# A nanobody against Vibrio TonB

The starting design is a 123-residue nanobody that sits on the energy transducer TonB from Vibrio, mainly through its CDR2 and CDR3 loops. Every structure and outcome here is computed, and none comes from an experiment.

Target: SQGGGAQLAGSGGPTPLATFQPQMPRKAAKAGIEKGVVLLEFTVNARGAVGDIKVLKEQPRRLGLGRAARKTVSKWIFKPKLVDGKPVSSRLSQEIEFSTN

Starting nanobody: QVQLQESGGGLVQAGGSLRLSCAASGRTSSIKGIGWFRQAPGKEREFVTAINKKGGLKNYADSVKGRFTISRDNAKNTAYLQMNSLKPEDTAVYYCAGSDVPFSQDASTYDYWGQGTQVTVSS

Structure prediction before any mutation:
Amino acid sequence: SQGGGAQLAGSGGPTPLATFQPQMPRKAAKAGIEKGVVLLEFTVNARGAVGDIKVLKEQPRRLGLGRAARKTVSKWIFKPKLVDGKPVSSRLSQEIEFSTN
Amino acid sequence: QVQLQESGGGLVQAGGSLRLSCAASGRTSSIKGIGWFRQAPGKEREFVTAINKKGGLKNYADSVKGRFTISRDNAKNTAYLQMNSLKPEDTAVYYCAGSDVPFSQDASTYDYWGQGTQVTVSS
């Protein structure tokens, strides 16, 4: 049966409200890159906005993937993490895969 | 409507690896995200990792970052959790869950849950 954990209501998160995948940067596409990966770390604040974005891994490098990923997540909106019903800031590790399709 | 079935749990020594699978069946078109959660005895269920339907957006709990990798095979409607460098504190029942929200860390947003698979990491 579904778990009846004590923390399913009033605690949890963050939950994506408006998120989207980036497009392959033009520079990378012209270089023949079909697949790329960026690992990010960022804060979702108590209002659900993204800040303090760090690019932890970018492969391949120097083709705009990290910049595109940073720009993309800066526009994302979340429902913030709740602790005892109160919104709090939290830190997320996010991997974004780029592909030509 | 949607059935989720975990497999791949077991006993492993610290430092070892396991790969969990979560096979989805039924009306899976409503699933936009798959998450893994875990629950150790006497503790609350906690988020481990999640992936969106297309597989390009993944996130991880800090406690597993760098050691666990989520992936999926859409042709098989299956998500995978590769667990490396396992520690005794990773011992728990692992649950996969499905949501109409792509990579939520909030268990309450998941409508479908598997039965769980036990992972035990001995020191």

Numbering runs sequentially along each chain, without an antibody scheme. The binder's CDR2 and neighbouring framework pair backbone to backbone with the target strand from Ser93 to Glu97. CDR3 follows the target from Gly12 to Pro16 and reaches a hydrophobic patch around Trp76 and Phe78. Each step modifies the best design so far, called the reference, and is compared with it.

## The hydrophobic patch and its rim

Step 1 is Phe103→Met + Asp111→Glu. The binder's Phe103 rests against target Pro16, Thr19, Trp76 and Phe78, while Asp111 has no lasting contact. The variant is a poorer predicted binder, with no reliable placement on the target. Flexible methionine may cover the patch less well than a flat ring, though either replacement could be responsible.

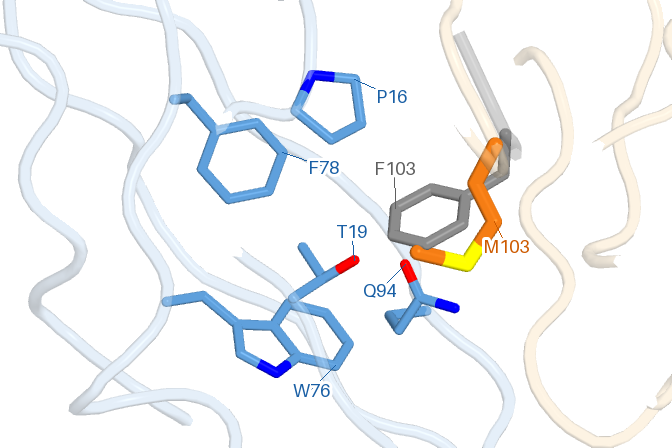
Phe103→Met beside target Pro16, Thr19, Trp76 and Phe78, with the old side chain gray, the new one orange and target residues blue. Each close-up shows one of several predicted models, with close polar atoms joined by dashes; the description keeps to bonds found in a majority of the models.

Step 2, Leu57→Ala + Phe103→His, changes that ring again, along with a leucine lying against target Gln21, Trp76 and Ile96. Computed binding drops sharply, and the pose becomes uncertain. Alanine is shorter and histidine more polar, so both probably weaken the hydrophobic cover around Trp76.

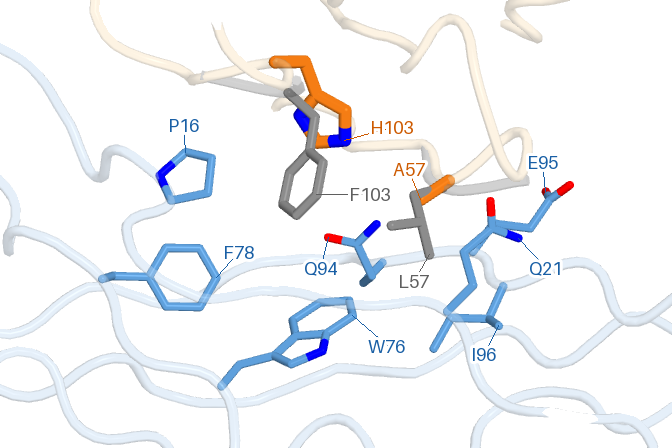
Leu57→Ala + Phe103→His, laid onto the earlier pose, near target Gln21, Trp76, Phe78 and Ile96.

Step 3 is Asn59→Asp + Asp111→Glu. Asn59 only grazes target Leu92, Ser93 and Gln94, and Asp111 makes no stable contact. The modelled interface deteriorates greatly, leaving no dependable pose. A new negative charge may be unwelcome beside a strand carrying Glu95 and Glu97.

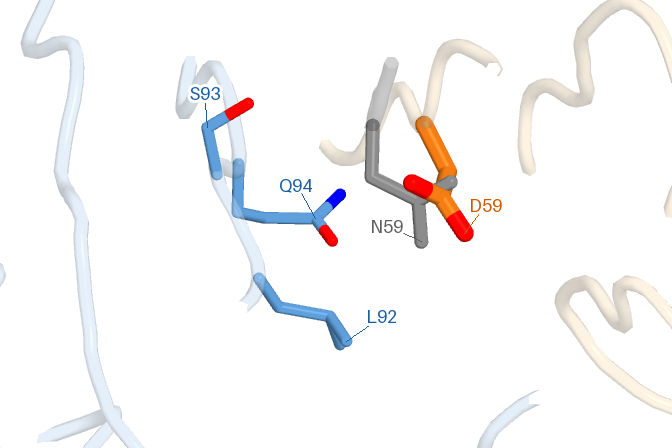
Asn59→Asp beside target Leu92, Ser93 and Gln94.

Step 4, Phe103→Tyr + Tyr112→Trp, alters the ring on the patch and a residue with no persistent target contact. The design is predicted to bind much more weakly and cannot be placed with confidence. The patch may lack room for a hydroxyl, or the tryptophan may disturb CDR3.

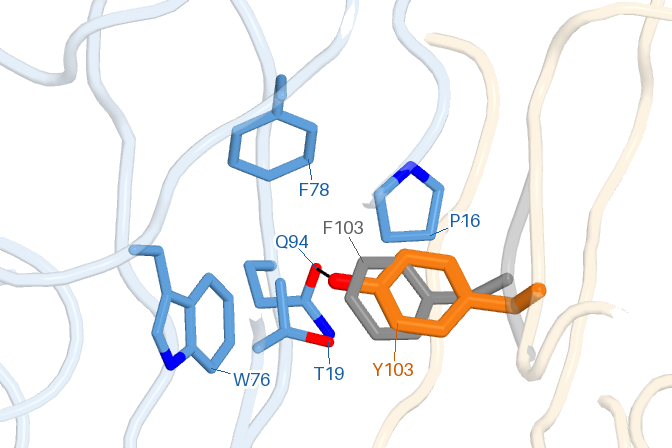
Phe103→Tyr with target Pro16, Thr19, Trp76 and Phe78.

Step 5 combines Asn59→Tyr + Phe103→Leu, at the light strand contact and on the patch respectively. The result is a far poorer predicted binder, without a trustworthy pose. Leucine keeps the hydrophobicity but lacks the aromatic face, and tyrosine could crowd the strand.

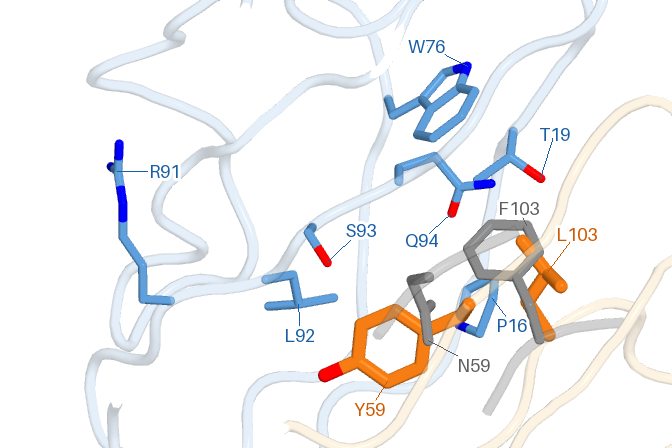
Asn59→Tyr + Phe103→Leu near target Pro16, Trp76, Leu92 and Gln94.

## Polar contacts along CDR2 and CDR3

Step 6 is Asn52→Gly + Asn59→Glu. Asn52 hydrogen-bonds to target Gln21, and Asn59 brushes the strand. Computed binding falls steeply, and no clear pose emerges. Glycine cannot make the side-chain bond, while glutamate again brings acid near an acidic strand; either could matter.

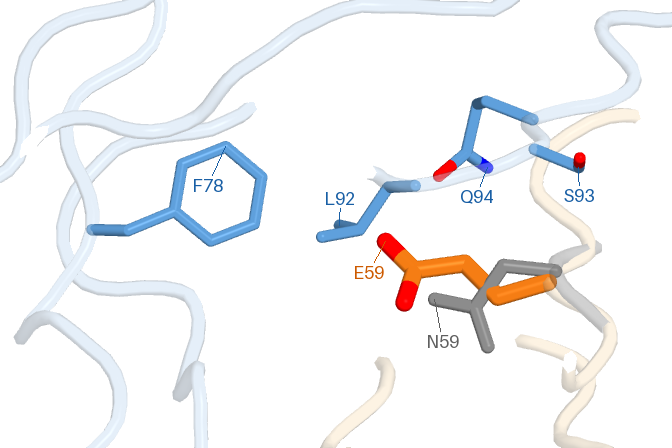
Asn59→Glu, laid onto the earlier pose, by target Leu92, Ser93 and Gln94.

Step 7 makes the single replacement Gln105→Ser. The glutamine lies against target Gly13 and shares a backbone hydrogen bond with Pro14. The variant is predicted to bind far more weakly, and its placement is unresolved. Serine offers the same backbone groups, so the longer side chain probably helps seat this stretch.

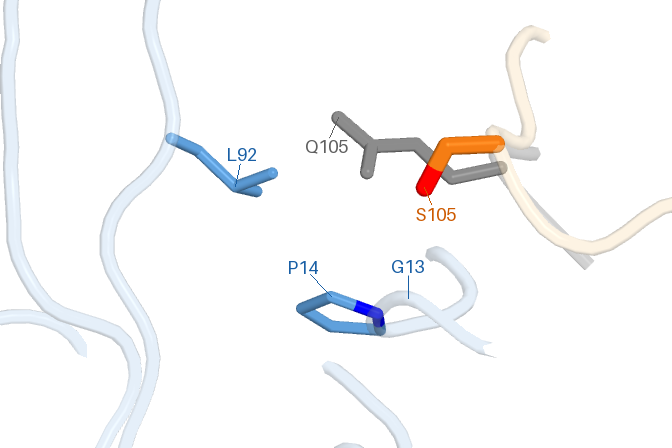
Gln105→Ser near target Gly13, Pro14 and Leu92.

Step 8 is Lys58→Arg + Val101→Arg. Lys58 bonds to the target strand at Gln94 and Glu95 through its backbone, and its side chain lies along Glu95 in a salt bridge. Val101 touches target Pro16. The modelled interface improves, and this design becomes the reference.

Arg58 keeps the lysine's contacts and adds a salt bridge to Glu97, plausibly because its broad guanidinium group can span both acids. Arg101 leans on target Thr15 and hydrogen-bonds to the Pro16 backbone. The gain belongs to the pair, since neither replacement is tested alone.

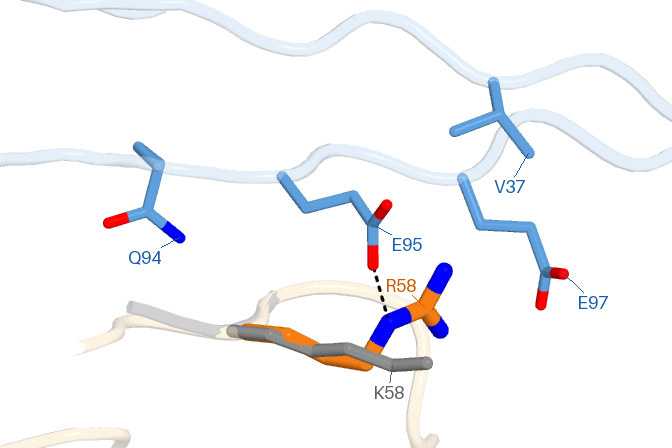
Lys58→Arg beside target Gln94, Glu95 and Glu97.

Step 9, Asn52→Asp + Leu57→Lys, replaces the hydrogen-bond partner of target Gln21 and the leucine against Gln21, Trp76 and Ile96. Computed binding goes down a long way, with no settled pose. Lysine puts charge on a largely nonpolar surface and aspartate loses the amide donor, both plausible costs.

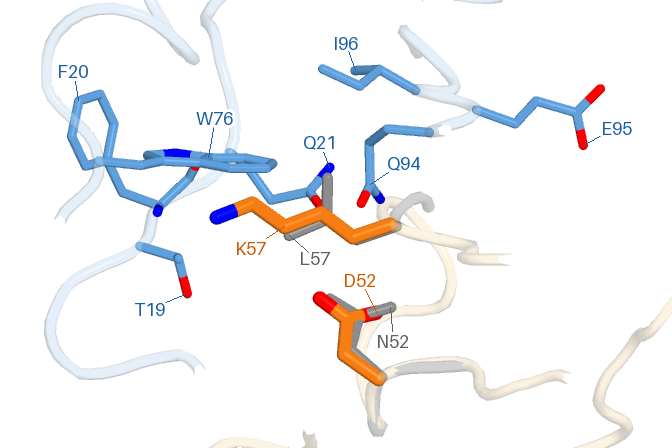
Asn52→Asp + Leu57→Lys, laid onto the earlier pose, near target Gln21, Trp76 and Ile96.

Step 10 is Arg101→Thr + Phe103→Val. Arg101 contacts target Thr15 and Pro16, and Phe103 covers the patch, in this reference also touching Gln94. The variant is a much poorer predicted binder whose position is uncertain. Valine probably leaves the patch underfilled, and threonine may lack arginine's reach.

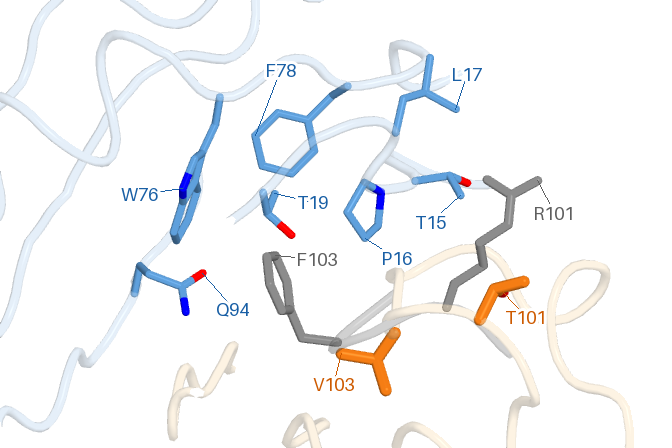
Arg101→Thr + Phe103→Val, laid onto the earlier pose, by target Thr15, Pro16, Trp76 and Phe78.

Step 11, Asn52→Gln, lengthens the side chain that bonds to target Gln21 by one carbon. The modelled interface deteriorates severely, and no credible pose remains. Because the amide is retained, the position seems to need asparagine's exact geometry, perhaps to shape CDR2 as well.

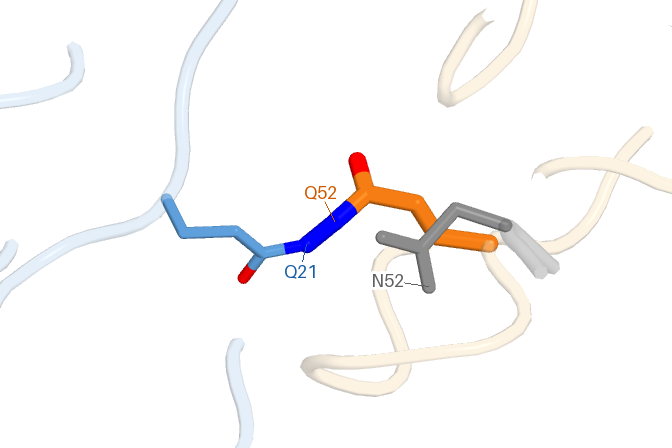
Asn52→Gln beside target Gln21.

## CDR3 and the neighbouring CDR1

Step 12 is Phe103→Glu + Gln105→Asn. The ring sits on the patch, while Gln105 now both rests on target Pro14 and bonds to its backbone. Much weaker binding is predicted. Glu103 merely skims Pro16, and Asn105 touches Gly13 but loses the Pro14 bond. A carboxylate likely suits the patch badly, and shortening residue 105 may add to the loss, as step 7 suggests.

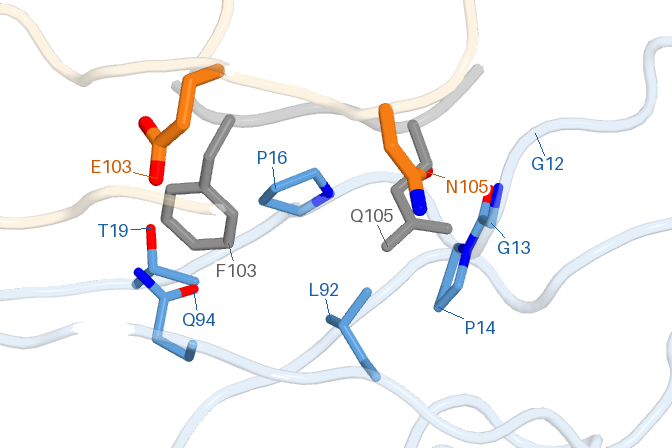
Phe103→Glu + Gln105→Asn near target Gly13, Pro14, Pro16 and Thr19.

Step 13, Lys32→Asn, changes a CDR1 residue with no regular target contact. Computed binding goes down. Asn32 makes no lasting contact either. Binder Tyr60 gains contact with target Glu95, but Pro102 leaves Pro16 and Phe103 leaves Phe78. The effect appears indirect, perhaps through the positioning of CDR3.

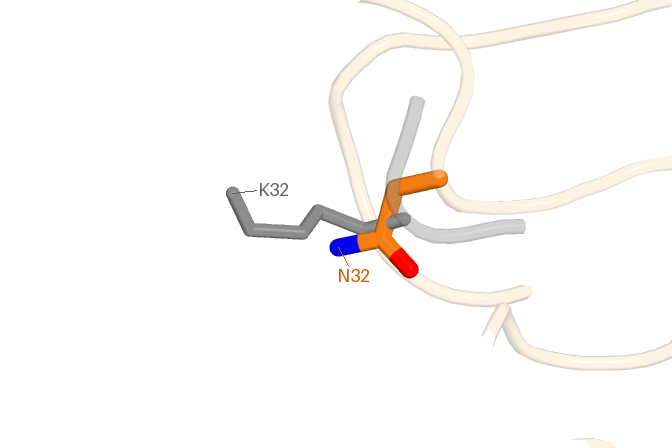
Lys32→Asn, with no target residue close enough to be drawn.

Step 14 is Arg101→Trp + Pro102→Gly. Both old residues meet target Pro16, and Arg101 also touches Thr15. This is a far poorer predicted binder, lacking a convincing pose. Glycine may loosen the loop that presents Phe103, and tryptophan may fit badly beside it.

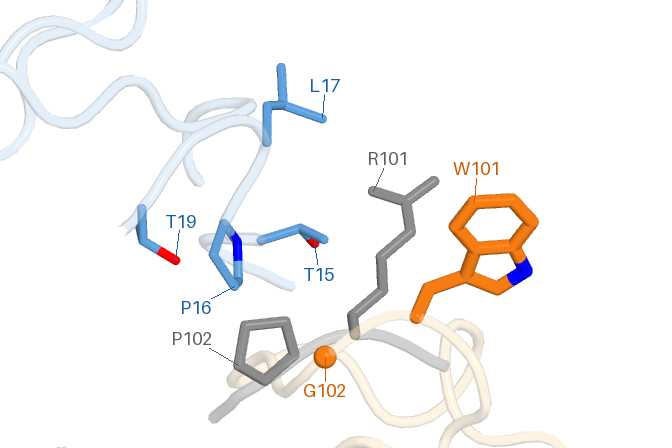
Arg101→Trp + Pro102→Gly, laid onto the earlier pose, by target Thr15, Pro16 and Leu17.

## The strand edge around Glu97

Step 15, Arg58→Ser + Arg101→Tyr, replaces the arginine bridging target Glu95 and Glu97 and the one at Thr15 and Pro16. Computed binding falls heavily, and the complex has no well-defined arrangement. Serine cannot form the salt bridges, a likely cost, although the tyrosine's share is unknown.

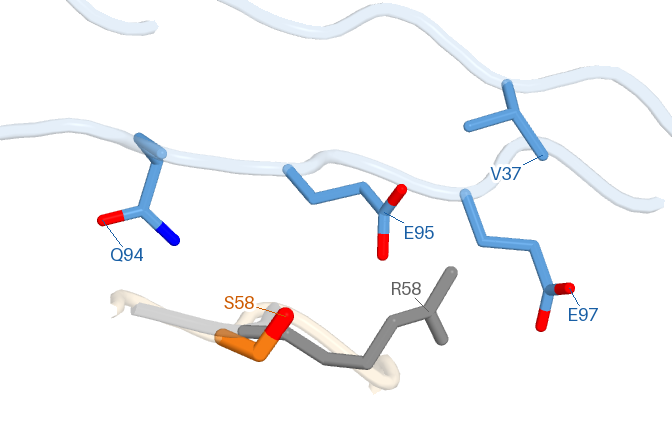
Arg58→Ser, laid onto the earlier pose, beside target Gln94, Glu95 and Glu97.

Step 16 is Gly56→Thr, at a residue whose only contact is a backbone hydrogen bond with target Glu97. The variant is predicted to bind more tightly and becomes the reference. Thr56 keeps that bond, rests against Glu97 and hydrogen-bonds to target Gln21, while binder Ser104 gains packing on Thr15. A small polar side chain apparently uses space that glycine leaves empty.

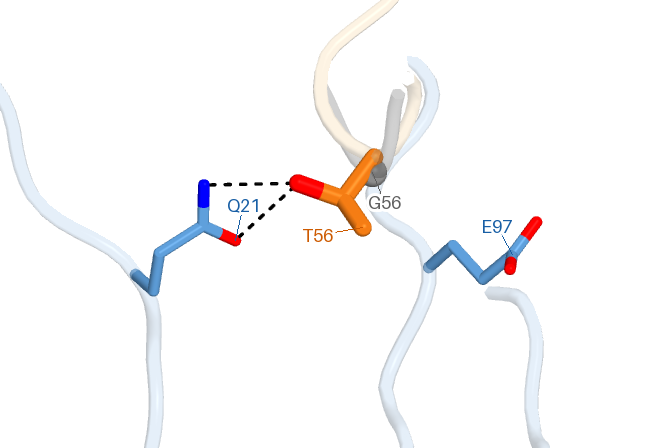
Gly56→Thr with target Gln21 and Glu97.

Step 17 is Thr56→Asn + Asp111→Tyr. Thr56 links target Gln21 and Glu97, and Asp111 still has no steady partner. The design is a better predicted binder, so both replacements are kept. Asn56 makes the same contacts as threonine, Tyr111 makes no lasting ones, and binder Leu57 loses its touch on Gln21. These contacts do not explain the gain, and neither replacement can be credited alone.

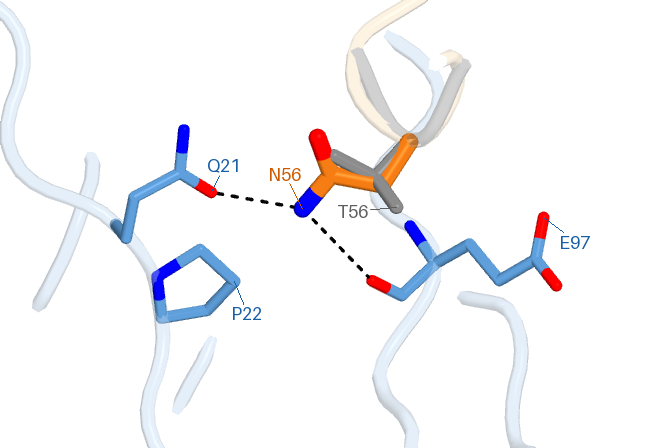
Thr56→Asn near target Gln21, Pro22 and Glu97.

## The assembled interface

The best design overall comes from step 17 and carries Gly56→Asn + Lys58→Arg + Val101→Arg + Asp111→Tyr. It is a far better predicted binder than the start, with a confidently modelled interface.

Final nanobody: QVQLQESGGGLVQAGGSLRLSCAASGRTSSIKGIGWFRQAPGKEREFVTAINKKGNLRNYADSVKGRFTISRDNAKNTAYLQMNSLKPEDTAVYYCAGSDRPFSQDASTYYYWGQGTQVTVSS

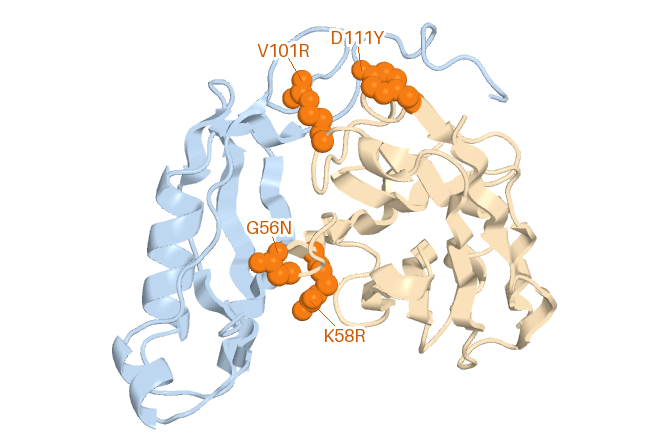
The whole final complex, with the target pale blue, the binder pale orange and side chains that differ from the start as orange spheres.

Along the target strand, the predictions favor backbone pairing through binder positions 56, 58 and 60. Position 56 suits a small polar side chain that reaches target Gln21, and position 58 an arginine facing Glu95 and Glu97. The binder's Asn59 ends up hydrogen-bonded to Ser93 and Gln94, and its Lys65 forms a salt bridge with Glu41.

Around target Trp76, they favor the binder's hydrophobic Leu57 and Phe103. Every variant replacing either is predicted to bind more weakly, though each also carries another replacement. Along the target's Gly12 to Pro16, the favored binder residues are Arg101, Pro102, Ser104 and the full-length Gln105, with Asp106 also bridging to target Lys79.

The predictions argue against charged or smaller residues on the hydrophobic patch, acids at binder position 59, and shortening Gln105. They also favor leaving the binder's Asn52 and Lys32 in place: neither has a steady target contact in the final model, yet replacing either alone in an earlier reference lowers computed binding.